Engineer: A lone histidine supplies the only aromatic ring at this site on our target, a TetR-like C-terminal domain-containing protein from Actinomycetes.

The target sequence is: MLTAVTTESWQRIGDQVHALRSDPALSASDKLRGALHTLVGVGRDQPHLYQMLFRRRGHRPEELGEGLDRVRRQLCGPADDPAADRVRAGGRFQDEFLAIVTDLVGERNTRHYGALLLTSAHGIADMELSGHLDTDKLRTTADELIDTLVRMVADAGKTT

The starting nanobody is: EVQLVESGGGLVQPGGSLRLSCAASGFPFNVFKMSWVRQAPGKGLEWVATIGPRGNKADYVDSVKGRFTISRDNAKKSLYLQMNSLRAEDTAVYYCARVNYETDTINYRGQGTLVTVSS

A model of the two together, with the target as the first chain:
């Protein structure tokens, strides 16, 4: 039951990112913006699903790359896992997302910026869900943070 | 395939109200900012209102502020425009539009719905 819900949800997320990649009216930055909104929106629109995907039990802050590794571990599982459809759905999402990143920063830099973006999306979603972005000290929104990330990554792609 | 289908237009007297709807399909509606634009007879397109992907930020052209309200329902993949205190100069074909975030150019729009404000 939980495996089937997770598989369908990652299929929907992957299909959504694929639709962004396939849209001829979008620049690479627009595709990334939509993909980040897709990931962050899971936390706002489906907080139960968000908690299941990111496994909050026992979670601790870790290095910049942990978000990507955690997503891979949750989606891909062991190759012999009976939930092979979940593994395939997670792999498709990763491929679609990283292709967008490649278009912005080139293949050499893709994994680094991919990890940065996935961990950032996780942090944004978590902070938004907990009400910690729109506070007296931070005074920001998920939309503003996504906008800033896209600009930073696009600018970095121009120098590499 | 991206589709935007507007409805809710019609004939209304000055001071009246209408609510326009737009059904979206074929793209991830909830991650795009969306706009209403209009075209009065013999005129160019005029931007009316924009709403962000999450529905919590909206902007309006000055001539409709306080009278029009843009909203969205991401679960229904629908965009709305509540138009109150309508005036003759609001007569136009209204289009639901997906707009490129950085250039403000129209990616896609529907066929439009006609609003006529007349005595």
């Amino acid at each position: 039951m939980l495996t089937a819900v997770t598989t369908e949800s990652w299929q929907r997320i992957g299909d959504q990112v694929h639709a962004l990649r396939s849209d001829p009216a979008l620049s690479a930055s627009d595709k990334l913006r939509g993909a980040l909104h897709t990931l962050v929106g899971v936390g706002r629109d489906q907080p139960h699903l968000y908690q299941m995907l990111f496994r909050r039990r026992g979670h601790r802050p870790e290095e910049l790359g942990e978000g990507l590794d955690r997503v891979r571990r949750q989606l891909c599982g062991p190759a012999d896992d009976p939930a092979a459809d979940r593994v395939r759905a997670g792999g498709r999402f990763q491929d679609e997302f990283l292709a967008i990143v490649t278009d912005l920063v080139g293949e050499r830099n893709t994994r680094h910026y991919g990890a940065l973006l996935l961990t950032s999306a996780h942090g944004i979603a978590d902070m938004e869900l907990s009400g910690h972005l729109d506070t007296d000290k931070l005074r920001t929104t998920a939309d503003e943070l996504i906008d800033t990330l896209v600009r930073m990554v696009a600018d970095a792609g121009k120098t590499t | 395939e991206v589709q935007l289908v507007e409805s809710g237009g019609g004939l209304v007297q000055p001071g009246g109200s209408l609510r326009l709807s737009c059904a979206a399909s074929g793209f991830p509606f909830n991650v795009f900012k969306m706009s209403w634009v209009r075209q009065a007879p013999g005129k160019g397109l005029e931007w009316v209102a924009t709403i962000g992907p999450r529905g919590n930020k909206a902007d309006y052209v000055d001539s409709v502020k306080g009278r029009f309200t843009i909203s969205r329902d991401n679960a229904k993949k629908s965009l709305y425009l509540q138009m109150n205190s309508l005036r003759a100069e609001d007569t136009a074909v209204y289009y639901c539009a997906r707009v490129n975030y950085e250039t403000d150019t129209i990616n896609y729009r529907g066929q439009g719905t006609l609003v006529t404000v007349s005595s």

Analyst: Every structure and binding effect here is a prediction, not a measurement. Numbering runs sequentially along each chain, without an antibody scheme, and residues are the binder's unless we assign them to the target.

Engineer: Take Pro28Thr, Tyr101Asp and Tyr108Phe. Pro28 in CDR1 rests on target Gln16 and Leu20. In CDR3, Tyr101 lies against target Arg33, and Tyr108 hydrogen-bonds to target Asp23.

Analyst: The mutant is disfavored by the calculation and has no reliable pose. Asp101 may be repelled by target Asp30, and Phe108 lacks the bonding hydroxyl, but the effects cannot be separated.

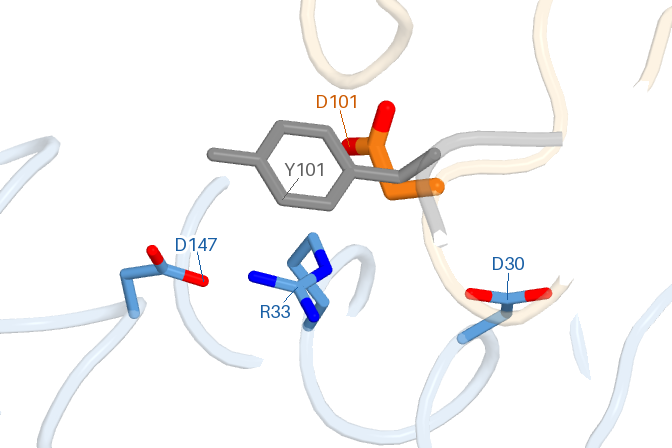
Tyr101Asp, overlaid on the earlier pose near target Asp30, Arg33 and Asp147, with the old side chain gray, the new orange and the target blue. Each close-up shows one of several predicted models, with close polar atoms joined by dashes; some don't hold up in repeat predictions, and the text doesn't count them.

Engineer: What about Tyr101Phe with Phe32Thr, in CDR1, where the ring touches target Leu20 and Leu26?

Analyst: The modelled interface deteriorates, leaving the placement uncertain. Threonine is probably too small to cover those leucines, though the lost tyrosine hydroxyl may also matter.

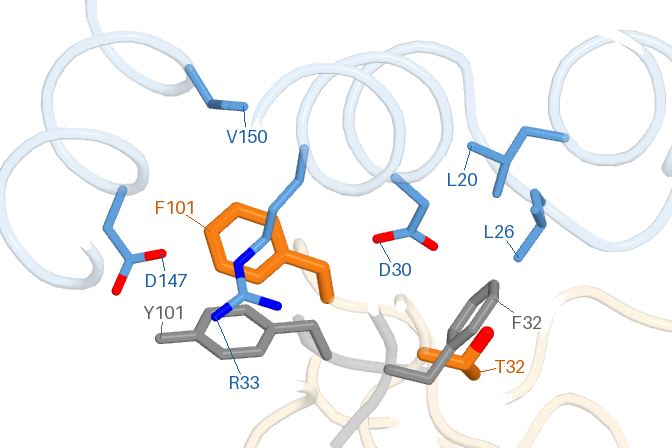
Tyr101Phe and Phe32Thr with target Leu20, Leu26 and Arg33.

Engineer: And Asn30Arg, Pro53Asn and Glu102Pro? Pro53 in CDR2 sits against target His37, while Asn30 grazes target Gln16 and Glu102 grazes target Ser29, Asp30 and Arg33.

Analyst: They are disfavored, with no dependable pose. Proline might distort CDR3, and asparagine offers the histidine less nonpolar surface.

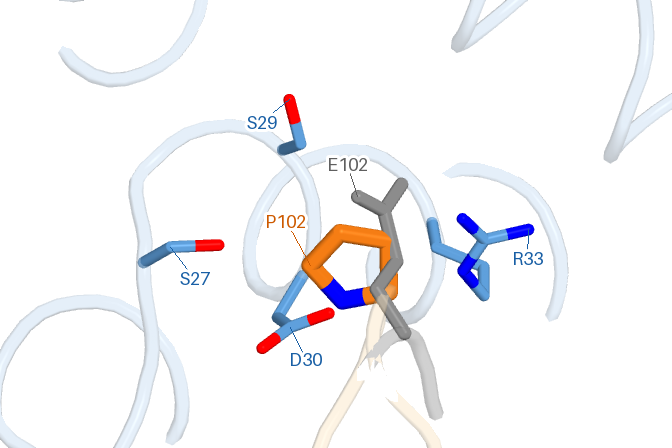
Glu102Pro on the earlier pose, beside target Ser27, Ser29 and Asp30.

Engineer: Pro53Leu, Tyr101Trp and Asn107Asp change residues touching target His37, Arg33 and Ala25, respectively. What happens?

Analyst: The modelled interface improves, making this the current lead. All three keep those partners, and Trp101 also covers target Asp30 and Gly34. Its broader ring plausibly helps offset losses elsewhere, including Arg54's salt bridge to target Glu128, but no edit is isolated.

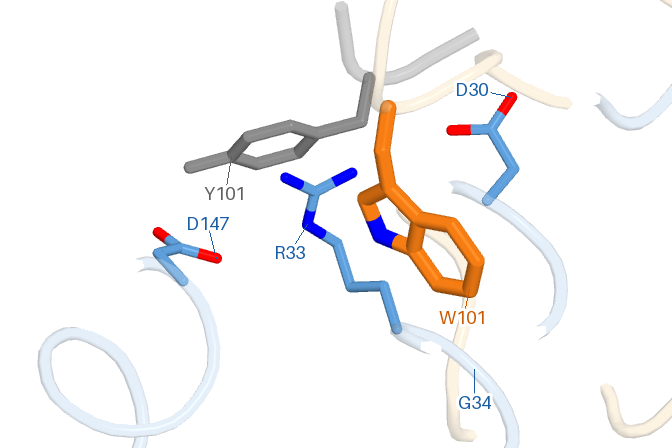
Tyr101Trp with target Asp30, Arg33 and Gly34.

Engineer: From there, consider Gly26Phe, Val31Asn and Arg98Ile. Gly26 skims target Ala19, Val31 meets target His37, and Arg98 forms a salt bridge with target Asp23.

Analyst: The calculation strongly disfavors them and settles on no clear pose. Isoleucine cannot keep the salt bridge, which is one likely cost.

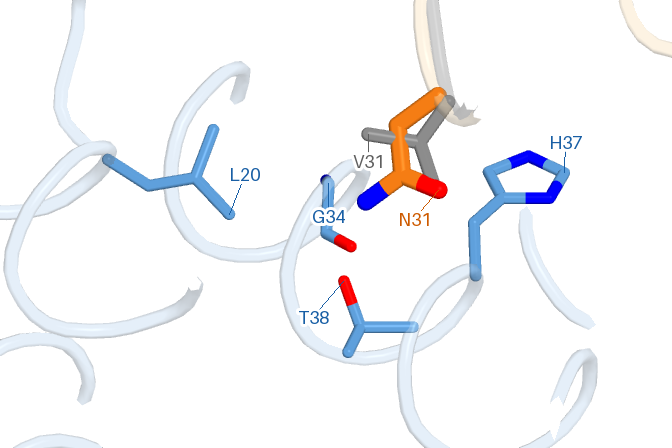
Val31Asn on the earlier pose, near target Gly34 and His37.

Engineer: What does Glu102Lys do alone? Glu102 now hydrogen-bonds to target Ser27 and has a backbone hydrogen bond with target Asp30, whose like charge lies close.

Analyst: The modelled interface deteriorates sharply, and no trustworthy pose remains. Lysine looks complementary to the aspartate, but I infer that accepting a hydrogen bond from the serine matters more.

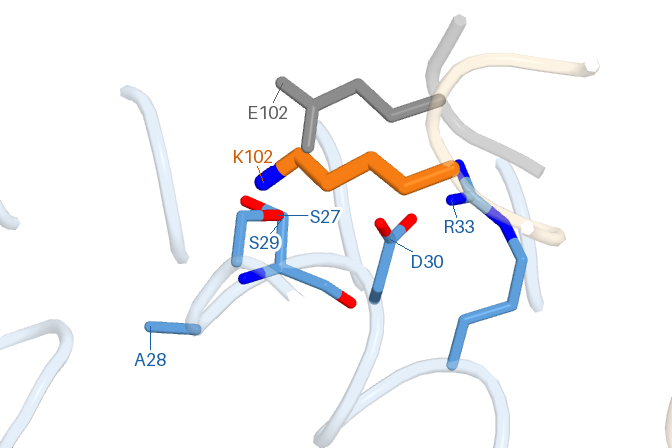
Glu102Lys on the earlier pose, near target Ser27 and Asp30.

Engineer: How about Pro28Thr, Val31Tyr and Arg98Val, at the contacts with target Leu20, His37 and Asp23?

Analyst: This mutant is heavily disfavored and cannot be placed reliably. Tyrosine may crowd the target helix, and valine cannot pair with the aspartate.

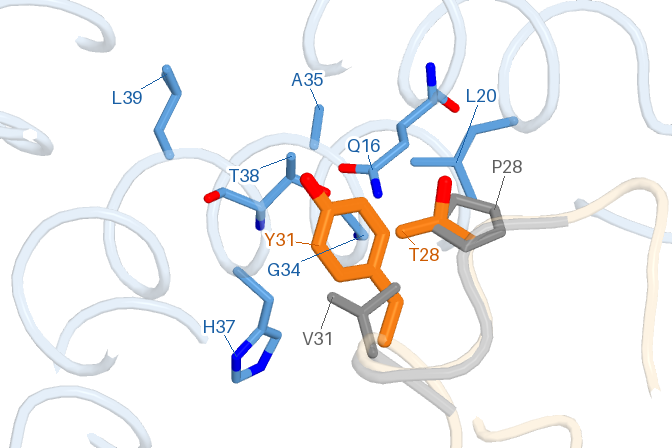
Val31Tyr and Pro28Thr on the earlier pose, near target Gln16, Leu20, Gly34 and His37.

Engineer: Next come Pro28Ser, Arg54Leu and Asp107Trp. Pro28 touches target Leu20 and Asp107 target Ala25, while Arg54 lies against target Arg44 and forms a salt bridge with target Asp143.

Analyst: The modelled interface deteriorates greatly, without a credible pose. Losing both proline's rigidity and the charge pair could explain it.

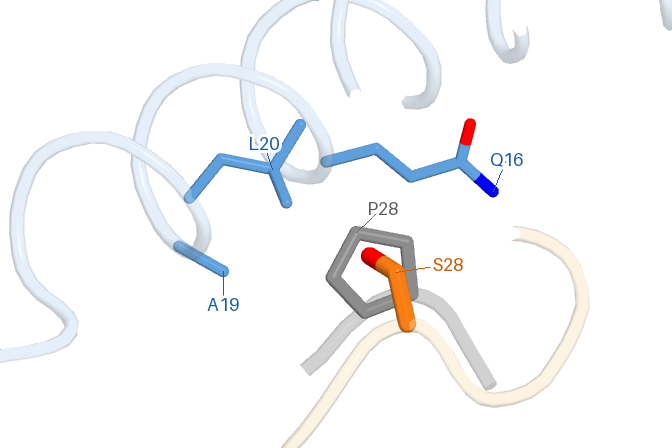
Pro28Ser with target Gln16, Ala19 and Leu20.

Engineer: And Asn56Asp with Asn100Leu? Asn56 has no stable target contact, while Asn100 hydrogen-bonds to target Asp30 and the backbone of target Ala25.

Analyst: The pair is favored by the calculation and carried forward. Leu100 only brushes target Ala25, Leu26 and Asp30. However, Pro28 gains contact with target Ala19, Val31 with target Gly34, and Trp101 gains a backbone hydrogen bond with target Asp30. The loops may settle better, through either edit.

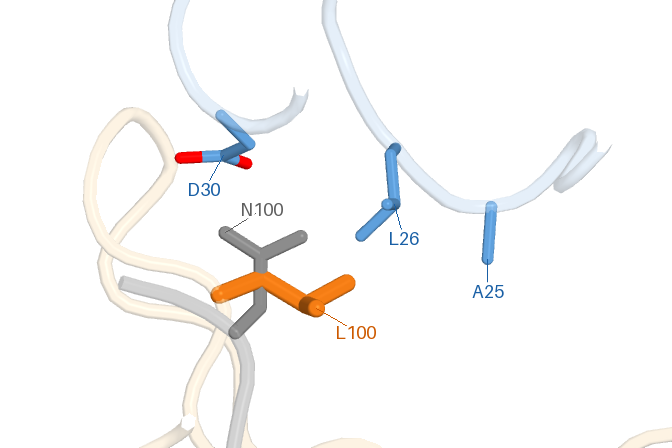
Asn100Leu with target Ala25, Leu26 and Asp30.

Engineer: What of Asn30Gln and Glu102Tyr? Asn30 just reaches target Gln16, and Glu102 now hydrogen-bonds to target Ser27 and Ser29.

Analyst: They are strongly disfavored, and the pose is unresolved. Removing the carboxylate from those serines is a likely cause, consistent with Glu102Lys.

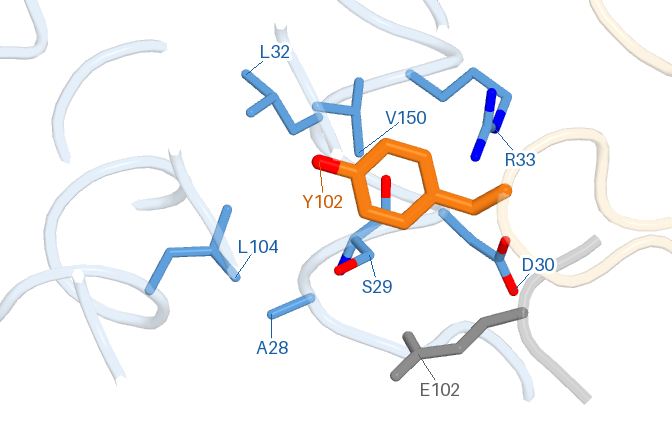
Glu102Tyr on the earlier pose, near target Ser29, Asp30 and Arg33.

Engineer: Leu53Phe changes only the side chain against target His37. How does it fare?

Analyst: The modelled interface improves, and this becomes the current lead. Phe53 touches target His37 and Asp143, while Trp101 gains a hydrogen bond to target Asp147 and contact with target Val150. The larger ring may adjust how the whole binder sits.

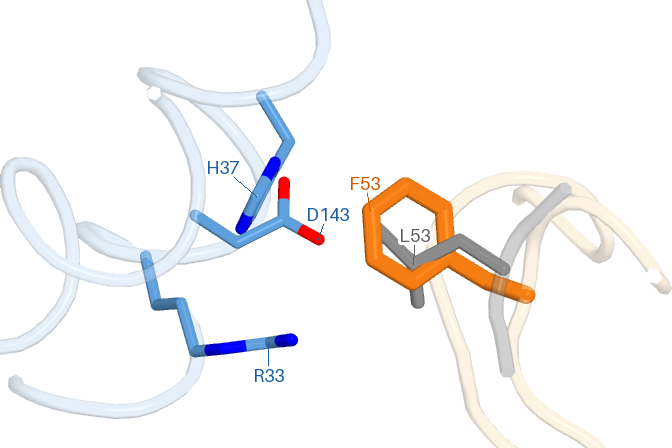
Leu53Phe with target Arg33, His37 and Asp143.

Engineer: Staying in CDR2, take Arg54Lys, Gly55Asn and Lys57Asp. Only Arg54 has steady partners, target Arg44 and Asp143.

Analyst: The mutant is disfavored by a wide margin, with no convincing pose. Lysine keeps the charge but may lack arginine's reach, and replacing glycine could strain the loop.

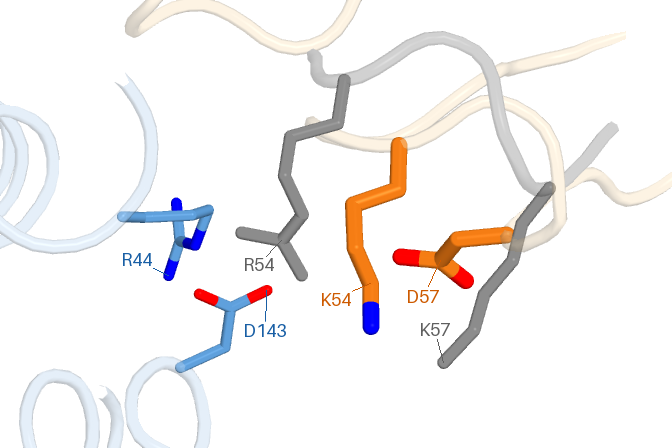
Arg54Lys and Lys57Asp with target Arg44 and Asp143.

Engineer: Suppose Lys57Asp comes with Phe53Leu and Ile106Val. Phe53 touches target His37 and Asp143, and the other two make no lasting contact.

Analyst: The calculation favors this combination, now the current lead. Leu53 keeps only target His37, and Asp57 and Val106 have no steady partners, so contacts do not explain the gain. Since phenylalanine beats leucine in isolation, the benefit presumably comes from one or both other edits.

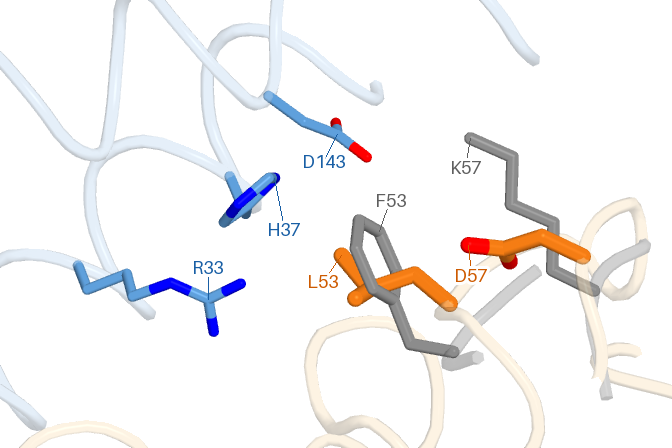
Phe53Leu and Lys57Asp with target Arg33, His37 and Asp143.

Engineer: What about Val31Leu, Leu100Phe and Glu102Leu? Val31 rests on target Gly34 and His37, Leu100 skims target Leu26, and Glu102 bonds to target Ser27.

Analyst: The modelled interface deteriorates severely, and the placement is unclear. Larger side chains may not fit at 31 and 100, and Leu102 cannot accept the serine's hydrogen bond.

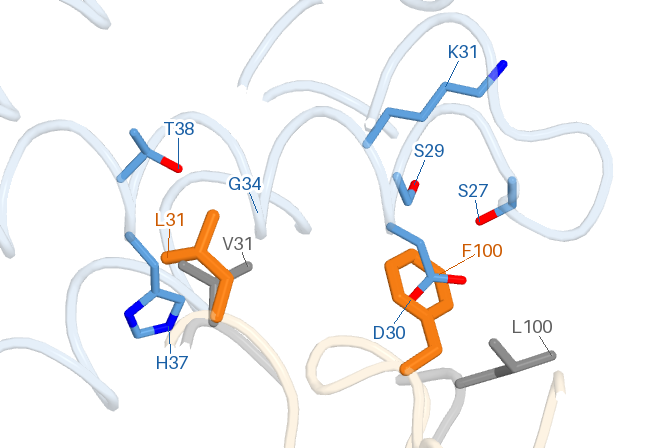
Val31Leu and Leu100Phe on the earlier pose, near target Asp30, Gly34 and His37.

Engineer: And Leu100Asp alone, given leucine's light contact with target Ala25, Leu26 and Asp30?

Analyst: It is strongly disfavored, with no reliable pose. Neutral asparagine and leucine are both accommodated here, so repulsion from target Asp30 seems likely.

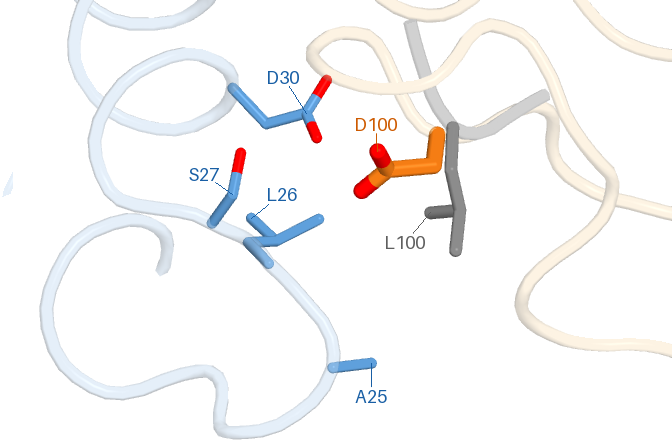
Leu100Asp on the earlier pose, near target Ala25, Leu26 and Asp30.

Engineer: Consider Pro28Phe, Arg54Tyr and Asp107Val. Pro28 meets target Gln16 and Leu20, Arg54 pairs with target Asp143, and Asp107 grazes target Ala25.

Analyst: The modelled interface deteriorates greatly. Phe28 trades target Leu20 for Thr38, Tyr54 hydrogen-bonds to target Arg44 but has no salt bridge, and Val107 lacks steady contact. The new contacts apparently cannot replace the old.

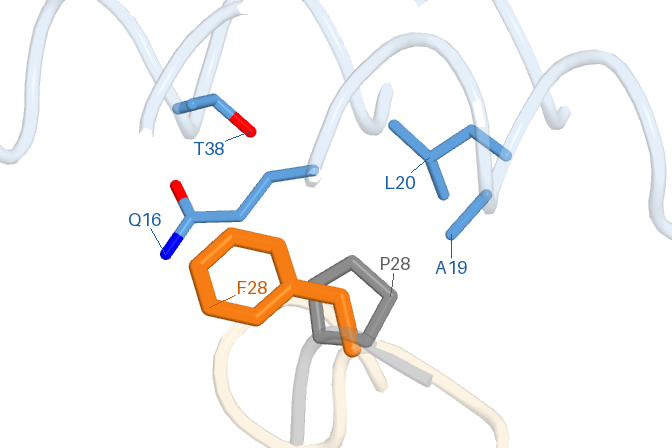
Pro28Phe with target Gln16, Leu20 and Thr38.

Engineer: How do Gly55Asn, Trp101Tyr and Asp107Asn fare? Trp101 spans target Arg33, Asp147, Val150 and Arg151, while the others touch little or nothing.

Analyst: They are heavily disfavored by the calculation. Tyr101 keeps target Arg33 and the backbone bond with target Asp30 but loses the other three partners. Contacts at 55 and 107 are unchanged, so I suspect the smaller ring.

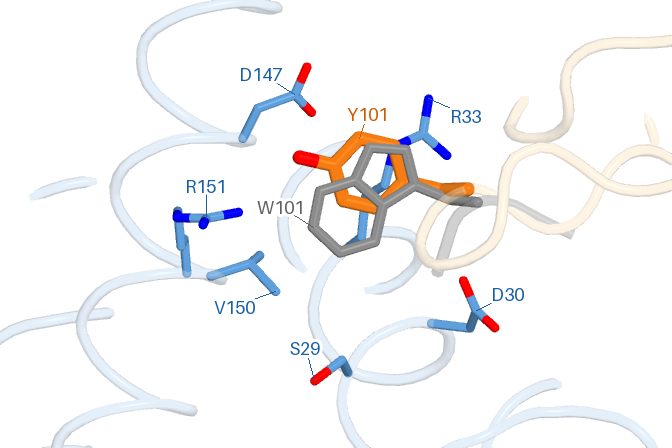
Trp101Tyr with target Arg33, Asp147, Val150 and Arg151.

Engineer: And Arg54Lys, Leu100Ala and Thr105Glu? Arg54 pairs with target Asp143, Leu100 brushes the target loop at Ala25, and Thr105 has no steady partner.

Analyst: The modelled interface deteriorates sharply. Lys54 stays beside positive target Arg44 without the salt bridge, Ala100 only grazes target Asp30, and Glu105 finds no partner. Trp101 also loses target Asp147, and Val31 target Gly34. These losses probably outweigh added packing on target Ala25 and Asp30.

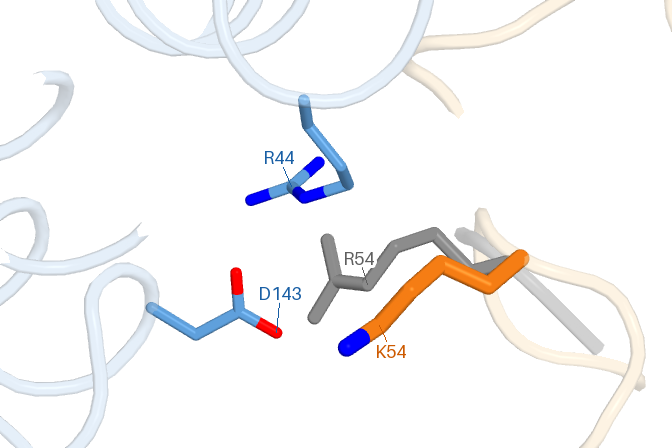
Arg54Lys with target Arg44 and Asp143.

Engineer: Which design is best overall?

Analyst: The current lead, carrying Pro53Leu, Asn56Asp, Lys57Asp, Asn100Leu, Tyr101Trp, Ile106Val and Asn107Asp. It is strongly favored over the start, and its interface is confidently predicted.

Its sequence is: EVQLVESGGGLVQPGGSLRLSCAASGFPFNVFKMSWVRQAPGKGLEWVATIGLRGDDADYVDSVKGRFTISRDNAKKSLYLQMNSLRAEDTAVYYCARVLWETDTVDYRGQGTLVTVSS

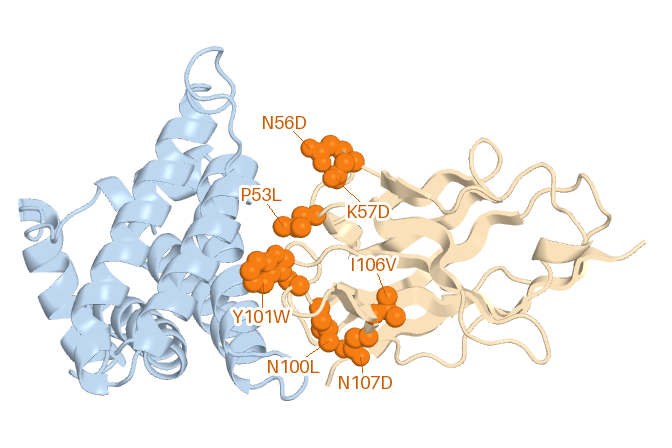
The final complex, with the target pale blue, the binder pale orange and side chains that differ from the start as orange spheres.

Engineer: So what does this target want from a binder?

Analyst: The predictions favor tryptophan at 101, reaching from target Arg33 to Asp147, and glutamate at 102, bonding to target Ser27. They favor arginines at 54 and 98, paired with target Asp143 and Asp23. Nonpolar side chains complete the interface: Pro28 and Phe32 on target Leu20, with a compact Val31 and leucine or phenylalanine at 53 against target His37.

They disfavor lysine at 102 and aspartate at 100, each shown by a single edit. Less certainly, because the edits come in groups, they argue against shrinking 32 or 101, enlarging 31, or replacing Pro28 or either arginine.